# Minibinder variants against an Enterobacterales phage tail assembly protein

The target was a phage tail assembly protein from Enterobacterales, possibly a single domain of it.

Target sequence: MSESTEKFLLRYPYTTAGGQRIEELPLRRLAVRDMKRVMAANKDPANWDMPLIAAMVDLPVEDLDSMDLADYMVLTQRFQALSKLDDEPETVAES

Starting binder: SLLEKLMKALERAAERLWKKFEKTAETGTLEEIEDEAEDAITNFILVFMKFYKMLKDPEDRERFAKFGEELGGKLEKEVMKKVAEARARDAAAN

The two are predicted to dock like this:
Amino acid sequence: MSESTEKFLLRYPYTTAGGQRIEELPLRRLAVRDMKRVMAANKDPANWDMPLIAAMVDLPVEDLDSMDLADYMVLTQRFQALSKLDDEPETVAES
Amino acid sequence: SLLEKLMKALERAAERLWKKFEKTAETGTLEEIEDEAEDAITNFILVFMKFYKMLKDPEDRERFAKFGEELGGKLEKEVMKKVAEARARDAAAN
């Protein structure tokens, strides 16, 4: 019936290297478990975005490789919007 | 400095996340409390990632990462303490 999981429809459906056809993806709520798994596997926080986006859409990170950049950019924007604290830090000084 | 301003901003973010969670912990069901606990912790990490990328100096990044780990650990500990209390109350009632 009704699910709580929002769906993201790809503008450019694609086929993963493993042969799976991707036309739509869930936009899952990230759990602490997902965060800790990514943090344990990646010591540099600069590298957390892509694995977390993969977790958000319930894909292995390597299955993002063939996604069209336009769709990936939308997912990136959606991922950044997950933070409900939209404060600009005072340290973005002088701009 | 940029490092100090981002550390203060992260502290304010943690405080706002805690206050939002605390409101739910006072009146919510166990499920609502668990949901808001997840949100508090995940949102903290997302804000941390956003601020971390603003730093260019590797030494500042390292200091910020250590600061974020300590602050996040404290937030998680306090949030999970409330979740554990809520779980105990629910188990005793059922």

All structures and binding effects here were computed, and confirming them would take experiments.

## The binder's second helix and target residues 30 to 52

Trial 1 made the binder mutations F51M and Y52F in helix 2. F51 had no stable partner, while Y52 hydrogen-bonded to target D44 and lay against loop residues P45 and A46. Under these mutations, predicted affinity fell sharply, and the starting design remained the parent. No reliable bound arrangement emerged. Losing the tyrosine hydroxyl may have mattered, but F51M could also have contributed.

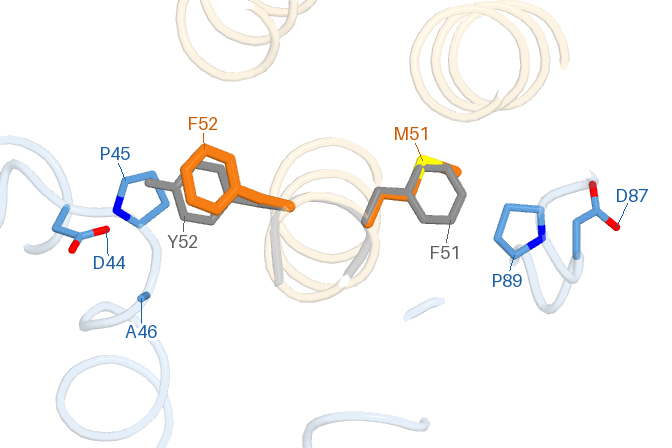
Y52F and F51M laid onto the parent's pose near target D44, P45 and A46, with old side chains gray, new ones orange and target residues blue. Only one of the repeated predictions is pictured each time, with dashes for its possible hydrogen bonds; a bond that most other predictions lack is treated as absent in the text.

Trial 2 combined T42Y with Y52Q. T42 sat against target A31, V32 and M35, and Y52 against the D44 loop. Due to this pair, the modelled interaction was severely undermined, and both were discarded. The binder could not be placed with confidence. Tyrosine was plausibly too large for position 42, and glutamine lacked a ring to cover target P45.

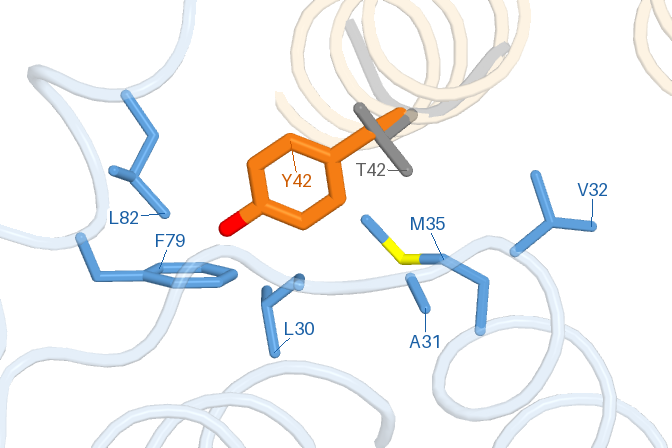
T42Y laid onto the parent's pose among target L30, A31, V32 and M35.

Trial 3 altered the binder by A9L in helix 1, which had no steady contact there, and N43M, where asparagine grazed target L82, S83 and K84. Its predicted grip was greatly loosened, so the parent stayed. There was no dependable model of the complex, and the sparse original contacts did not explain the loss.

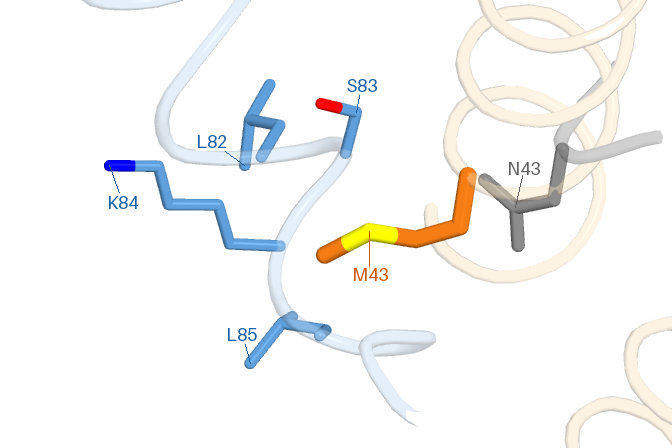
N43M beside target L82, S83, K84 and L85.

Trial 4 introduced K5E and M49Q. K5 only brushed target A93, whereas M49 nestled among target W48, D49, L52 and F79. Under these changes, computed affinity dropped steeply, and neither was kept. The binding geometry became uncertain. A polar amide probably suited this largely hydrophobic site poorly, although K5E was not tested separately.

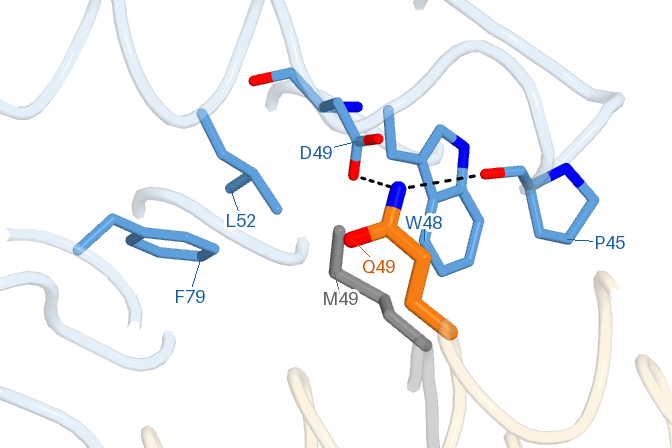
M49Q among target W48, D49, L52 and F79.

Trial 5 made E38N and T42V. Both old residues touched target A31 and V32; E38 also hydrogen-bonded to the V32 backbone, and T42 reached target M35. With this pair, the predicted interaction was reinforced, and the variant became the parent. N38 bonded to the backbones of both target L30 and V32, as suits an amide that can donate and accept hydrogen bonds. V42 swapped a hydroxyl for a methyl and added packing against L30. Either change could have supplied the gain.

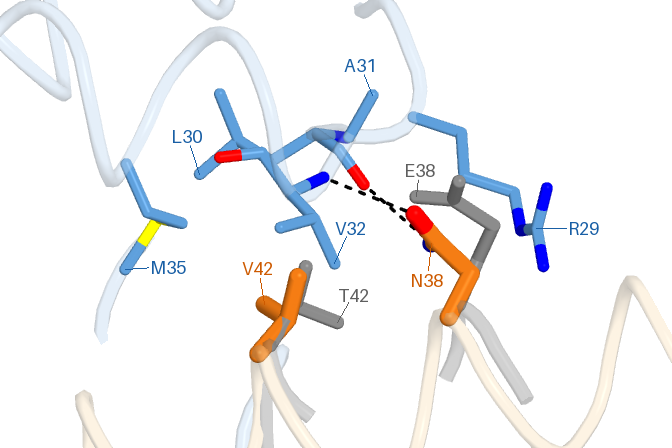
T42V and E38N against target L30, A31, V32 and M35.

## The hydrophobic center and its polar rim

Trial 6 altered the binder by A25L and K50R. A25 had no regular target contact, and K50 formed a salt bridge with target D86. The modelled grip was kept about as it was, and the parent was retained. L25 found no partner, and R50 merely skimmed target E88 and P89, suggesting that the D86 bridge was worth little.

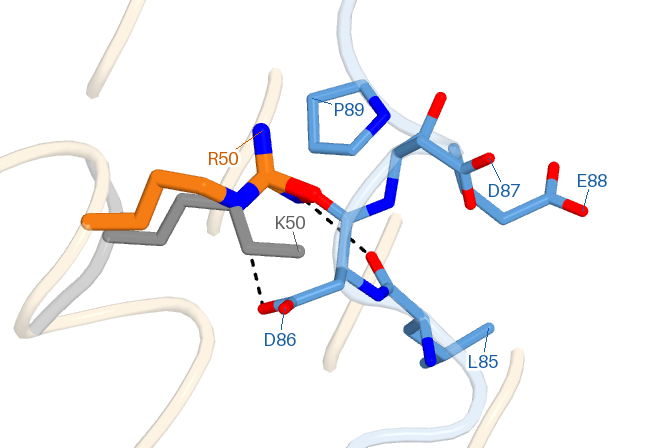
K50R near target D86, E88 and P89.

Trial 7 paired L46F with E76M in helix 3. L46 lay among target M35, F79, L82 and S83, and E76 formed a salt bridge with target K36. Under these mutations, expected affinity went far down, and both were dropped. F46 kept leucine's partners and added target L30, but binder I45 lost target M39, and M76 only grazed target V32. The ring may have wedged the surfaces apart, the lost bridge may have been costly, or both.

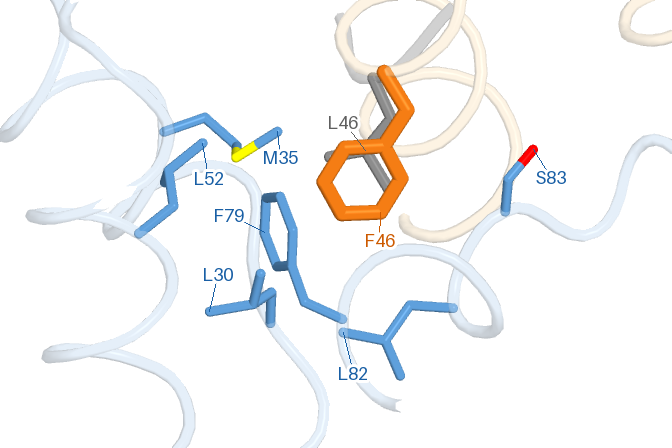
L46F among target L30, M35, F79, L82 and S83.

Trial 8 made V42L and K50F, replacing the valine against target L30, A31, V32 and M35 and the lysine paired with target D86. Due to these changes, the computed interaction was badly undermined, leaving the parent in place. L42 lost A31 and V32, while F50 settled on target F79, Q80 and S83. Binder M49 lost target L52, and binder K53 gained target A46. The larger side chains probably shifted helix 2.

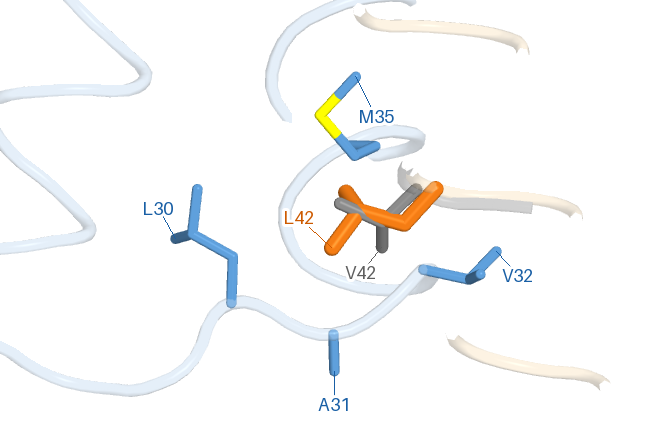
V42L beside target L30, A31, V32 and M35.

Trial 9 altered the binder by A13S and D35E. A13 lightly touched target L85, and D35 held target R29 through a salt bridge and a backbone hydrogen bond. The predicted grip was essentially unchanged, and neither mutation was carried forward. S13 stayed marginal, and E35 kept both interactions while adding packing on R29. Either acid apparently could reach the flexible arginine.

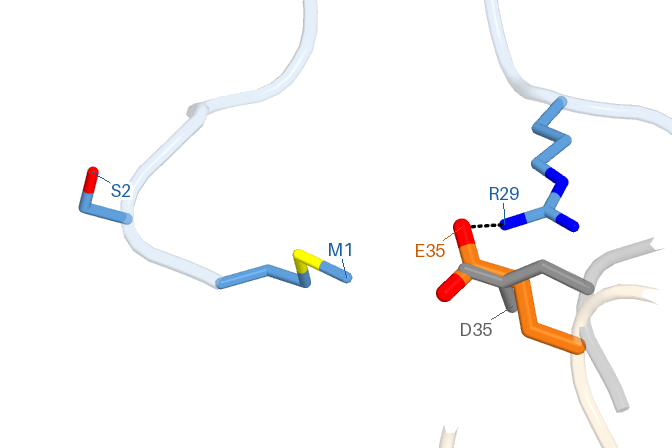
D35E near target M1, S2 and R29.

Trial 10 combined L17F and E76G. L17 rested on target L85, and E76 paired with target K36. Under this combination, predicted affinity went down, and the parent stood. Neither new residue held a steady contact. Together with trial 7, this hinted that the K36 bridge was useful, though lost L85 packing or a helix destabilized by glycine could also explain it.

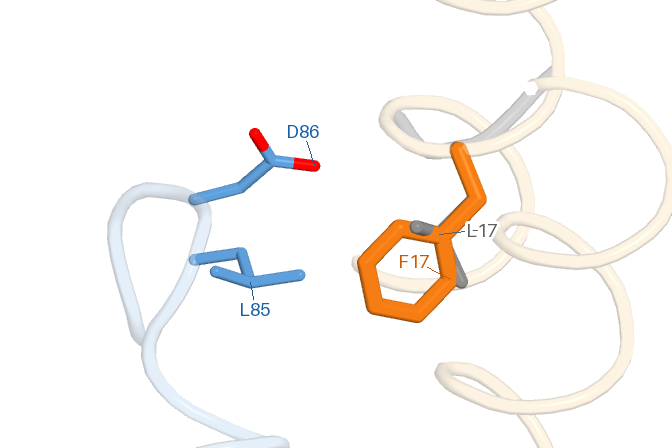
L17F near target L85 and D86.

## The target's R29 and D44 loops

Trial 11 introduced N38Y and D39W. N38 bonded to the backbone of target L30 and V32, and D39 formed a salt bridge with target R29. Owing to these mutations, the modelled interaction was greatly weakened, and they were set aside. No trustworthy pose remained. Two bulky aromatics probably could not reproduce the close polar contacts of an amide and an acid.

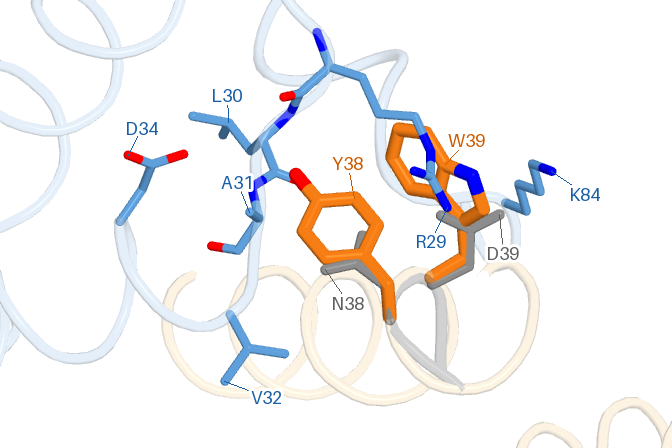
N38Y and D39W laid onto the parent's pose by target R29, L30, A31 and V32.

Trial 12 altered the binder by R12Y and N38M. R12 had no consistent partner, while N38 lay on target A31 between its backbone bonds. The expected grip was much loosened, and the parent was kept. The complex again could not be modelled confidently. Methionine cannot replace the amide's hydrogen bonds, making position 38 the likelier cause.

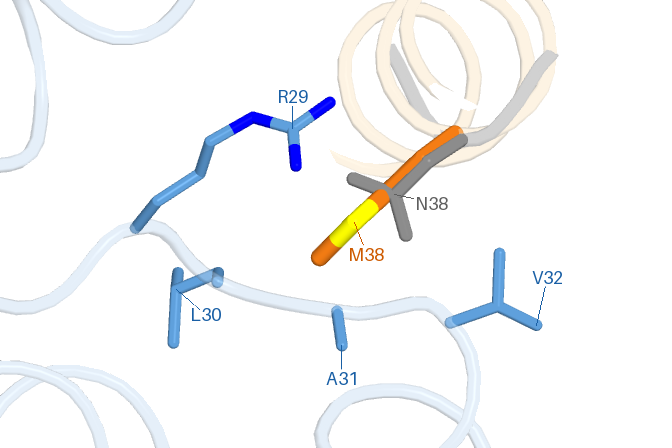
N38M laid onto the parent's pose by target L30, A31 and V32.

Trial 13 made M49I and Y52I. M49 touched target W48, D49, L52 and F79, and Y52 engaged target D44, P45 and A46. Under the two isoleucines, computed affinity fell heavily, and neither was adopted. I49 retained only W48, and I52 only P45. Binder I45 lost target M39, although binder K53 gained a bond to the target A46 backbone. Isoleucine, branched close to the backbone, seemed to lack the reach for either site.

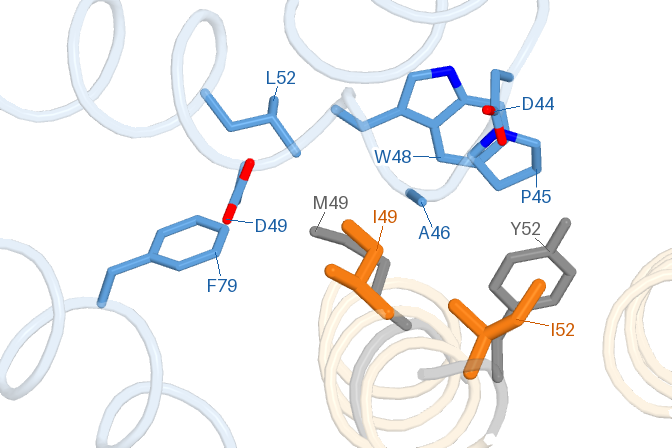
M49I and Y52I among target D44, P45, W48, L52 and F79.

## Target residues 82 to 88 and the neighboring pocket

Trial 14 paired R16K with N43K. R16 brushed target D87 and E88, and N43 made only glancing contact with target L82 and K84. Due to these mutations, the predicted interaction was reinforced, and this variant became the parent. K16 remained peripheral, but K43 hydrogen-bonded to the backbones of target L82 and K84 and lay along L82, S83 and L85. Binder V47 and K50 also gained contact with target S83. The lysine's amine plausibly capped carbonyls exposed at the end of the target helix, which the methionine of trial 3 could not do.

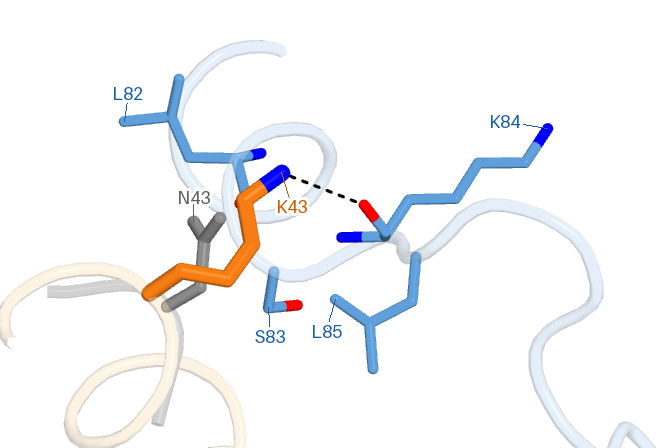
N43K beside target L82, S83, K84 and L85.

Trial 15 altered the binder by L46M and F51Y. L46 contacted target M35, F79, L82 and S83, and F51 had no lasting contact. The modelled grip stayed much as it was, and so did the parent. M46 kept the same partners, suggesting that a flexible chain fitted here. Y51 bonded to target E88 and touched V92, but binder K43 lost packing on target L82 and S83, perhaps offsetting that gain.

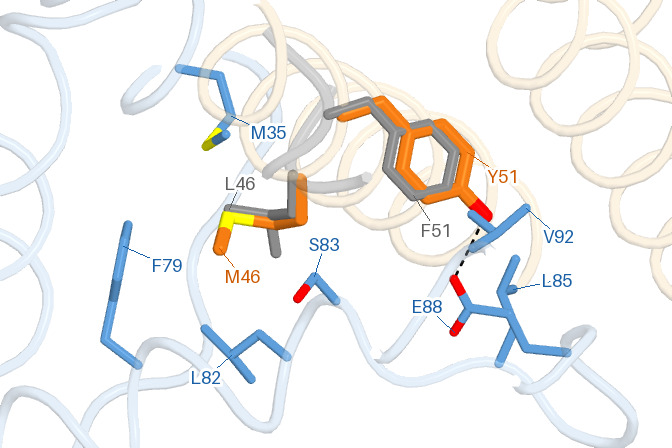
L46M and F51Y with target M35, F79, L82, E88 and V92.

Trial 16 made K43N and M54A. K43 bonded to the target L82 and K84 backbones, while M54 had no steady partner. Under these mutations, predicted affinity declined, and the parent kept its lysine. N43 scarcely reached L82, and binder K50 lost its bond to the target S83 backbone. Since K16 was still present and A54 made no stable contact, this supported K43 as the main source of the gain in trial 14.

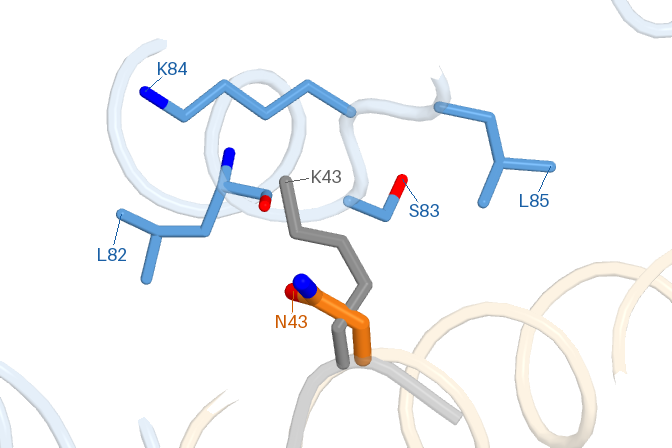
K43N beside target L82, S83, K84 and L85.

Trial 17 combined V42W and K50Q. V42 sat against target L30, A31, V32 and M35, and K50 now engaged target S83 and formed a salt bridge with E88. Due to this pair, the computed interaction was strongly undermined, and both were rejected. W42 reached target L52 and F79 but gave up A31 and V32, and Q50 made only a hydrogen bond to S83. Binder D35 lost its bridge to target R29, and binder K43 its bond to target L82. As with tyrosine and leucine, bulk at position 42 probably displaced the helix, though each came with another mutation.

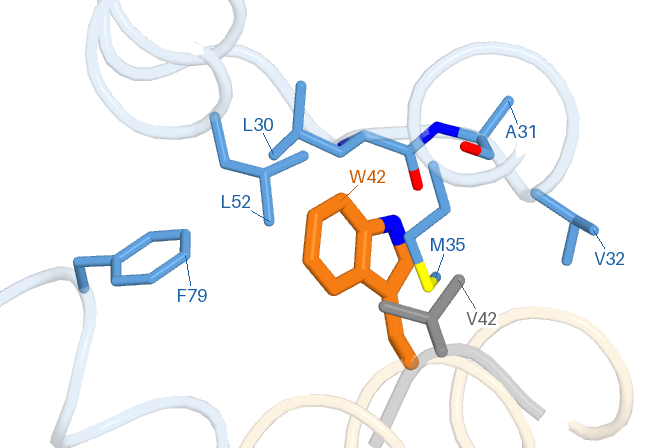
V42W among target L30, M35, L52 and F79.

## The edge at target R29

Trial 18 altered the binder by D35K and Y52I. D35 paired with target R29, and Y52 held target D44, P45 and A46. The predicted grip was thereby loosened, and the parent remained. K35 placed a positive charge beside R29, and I52 touched only P45. Charge repulsion and reduced loop contact may both have contributed.

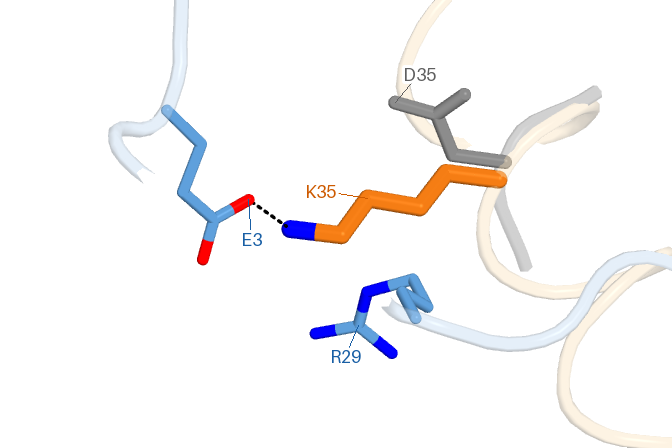
D35K near target E3 and R29.

Trial 19 made L17V and D35Y, changing the leucine against target L85 and the aspartate paired with target R29. Under these mutations, expected affinity held about steady, and the parent was not replaced. V17 hardly reached L85. Y35 lost the salt bridge but kept the backbone bond and packing, and made another hydrogen bond to R29. A negative charge at position 35 therefore seemed dispensable, as did close packing at position 17.

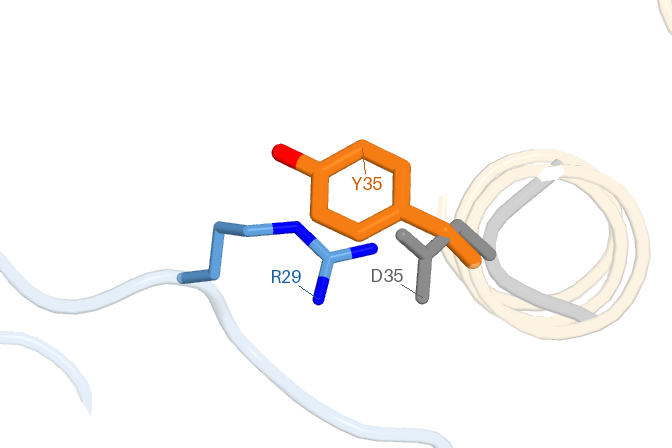
D35Y beside target R29.

## The whole interface

The best design was the variant from trial 14, carrying R16K, E38N, T42V and N43K. It was predicted to bind far better than the start.

Final binder: SLLEKLMKALERAAEKLWKKFEKTAETGTLEEIEDEANDAIVKFILVFMKFYKMLKDPEDRERFAKFGEELGGKLEKEVMKKVAEARARDAAAN

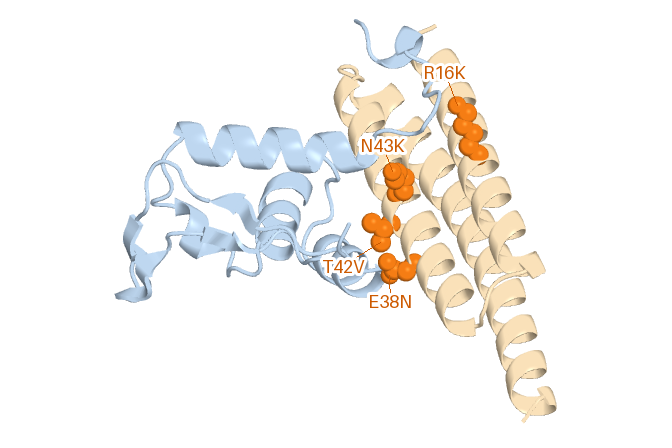
The final complex, with the target pale blue, the binder pale orange and side chains that differ from the start as orange spheres.

The predictions favored a binder whose second helix laid closely fitted nonpolar side chains across target V32, M35, W48 and F79. That meant a compact valine at 42, leucine or methionine at 46 and a long, unbranched methionine at 49. Binder I41, I45, V47 and F48 completed this surface but were never varied.

Around that center, the models favored polar groups that met the target's backbone: asparagine at 38 for target L30 and V32, and lysine at 43 for target L82 and K84. Tyrosine at 52 offered both a ring and a hydroxyl to the target's D44 loop. Binder D39, K53 and E76 complemented the charges of target R29, D49 and K36, respectively, while position 35 accepted aspartate, glutamate or tyrosine.

The predictions disfavored larger residues at 42, phenylalanine at 46, glutamine or isoleucine at 49, a positive charge facing target R29, and replacement of binder N38, K43, Y52 or E76. Because mutations always came in pairs, each of these single-position preferences remained an inference.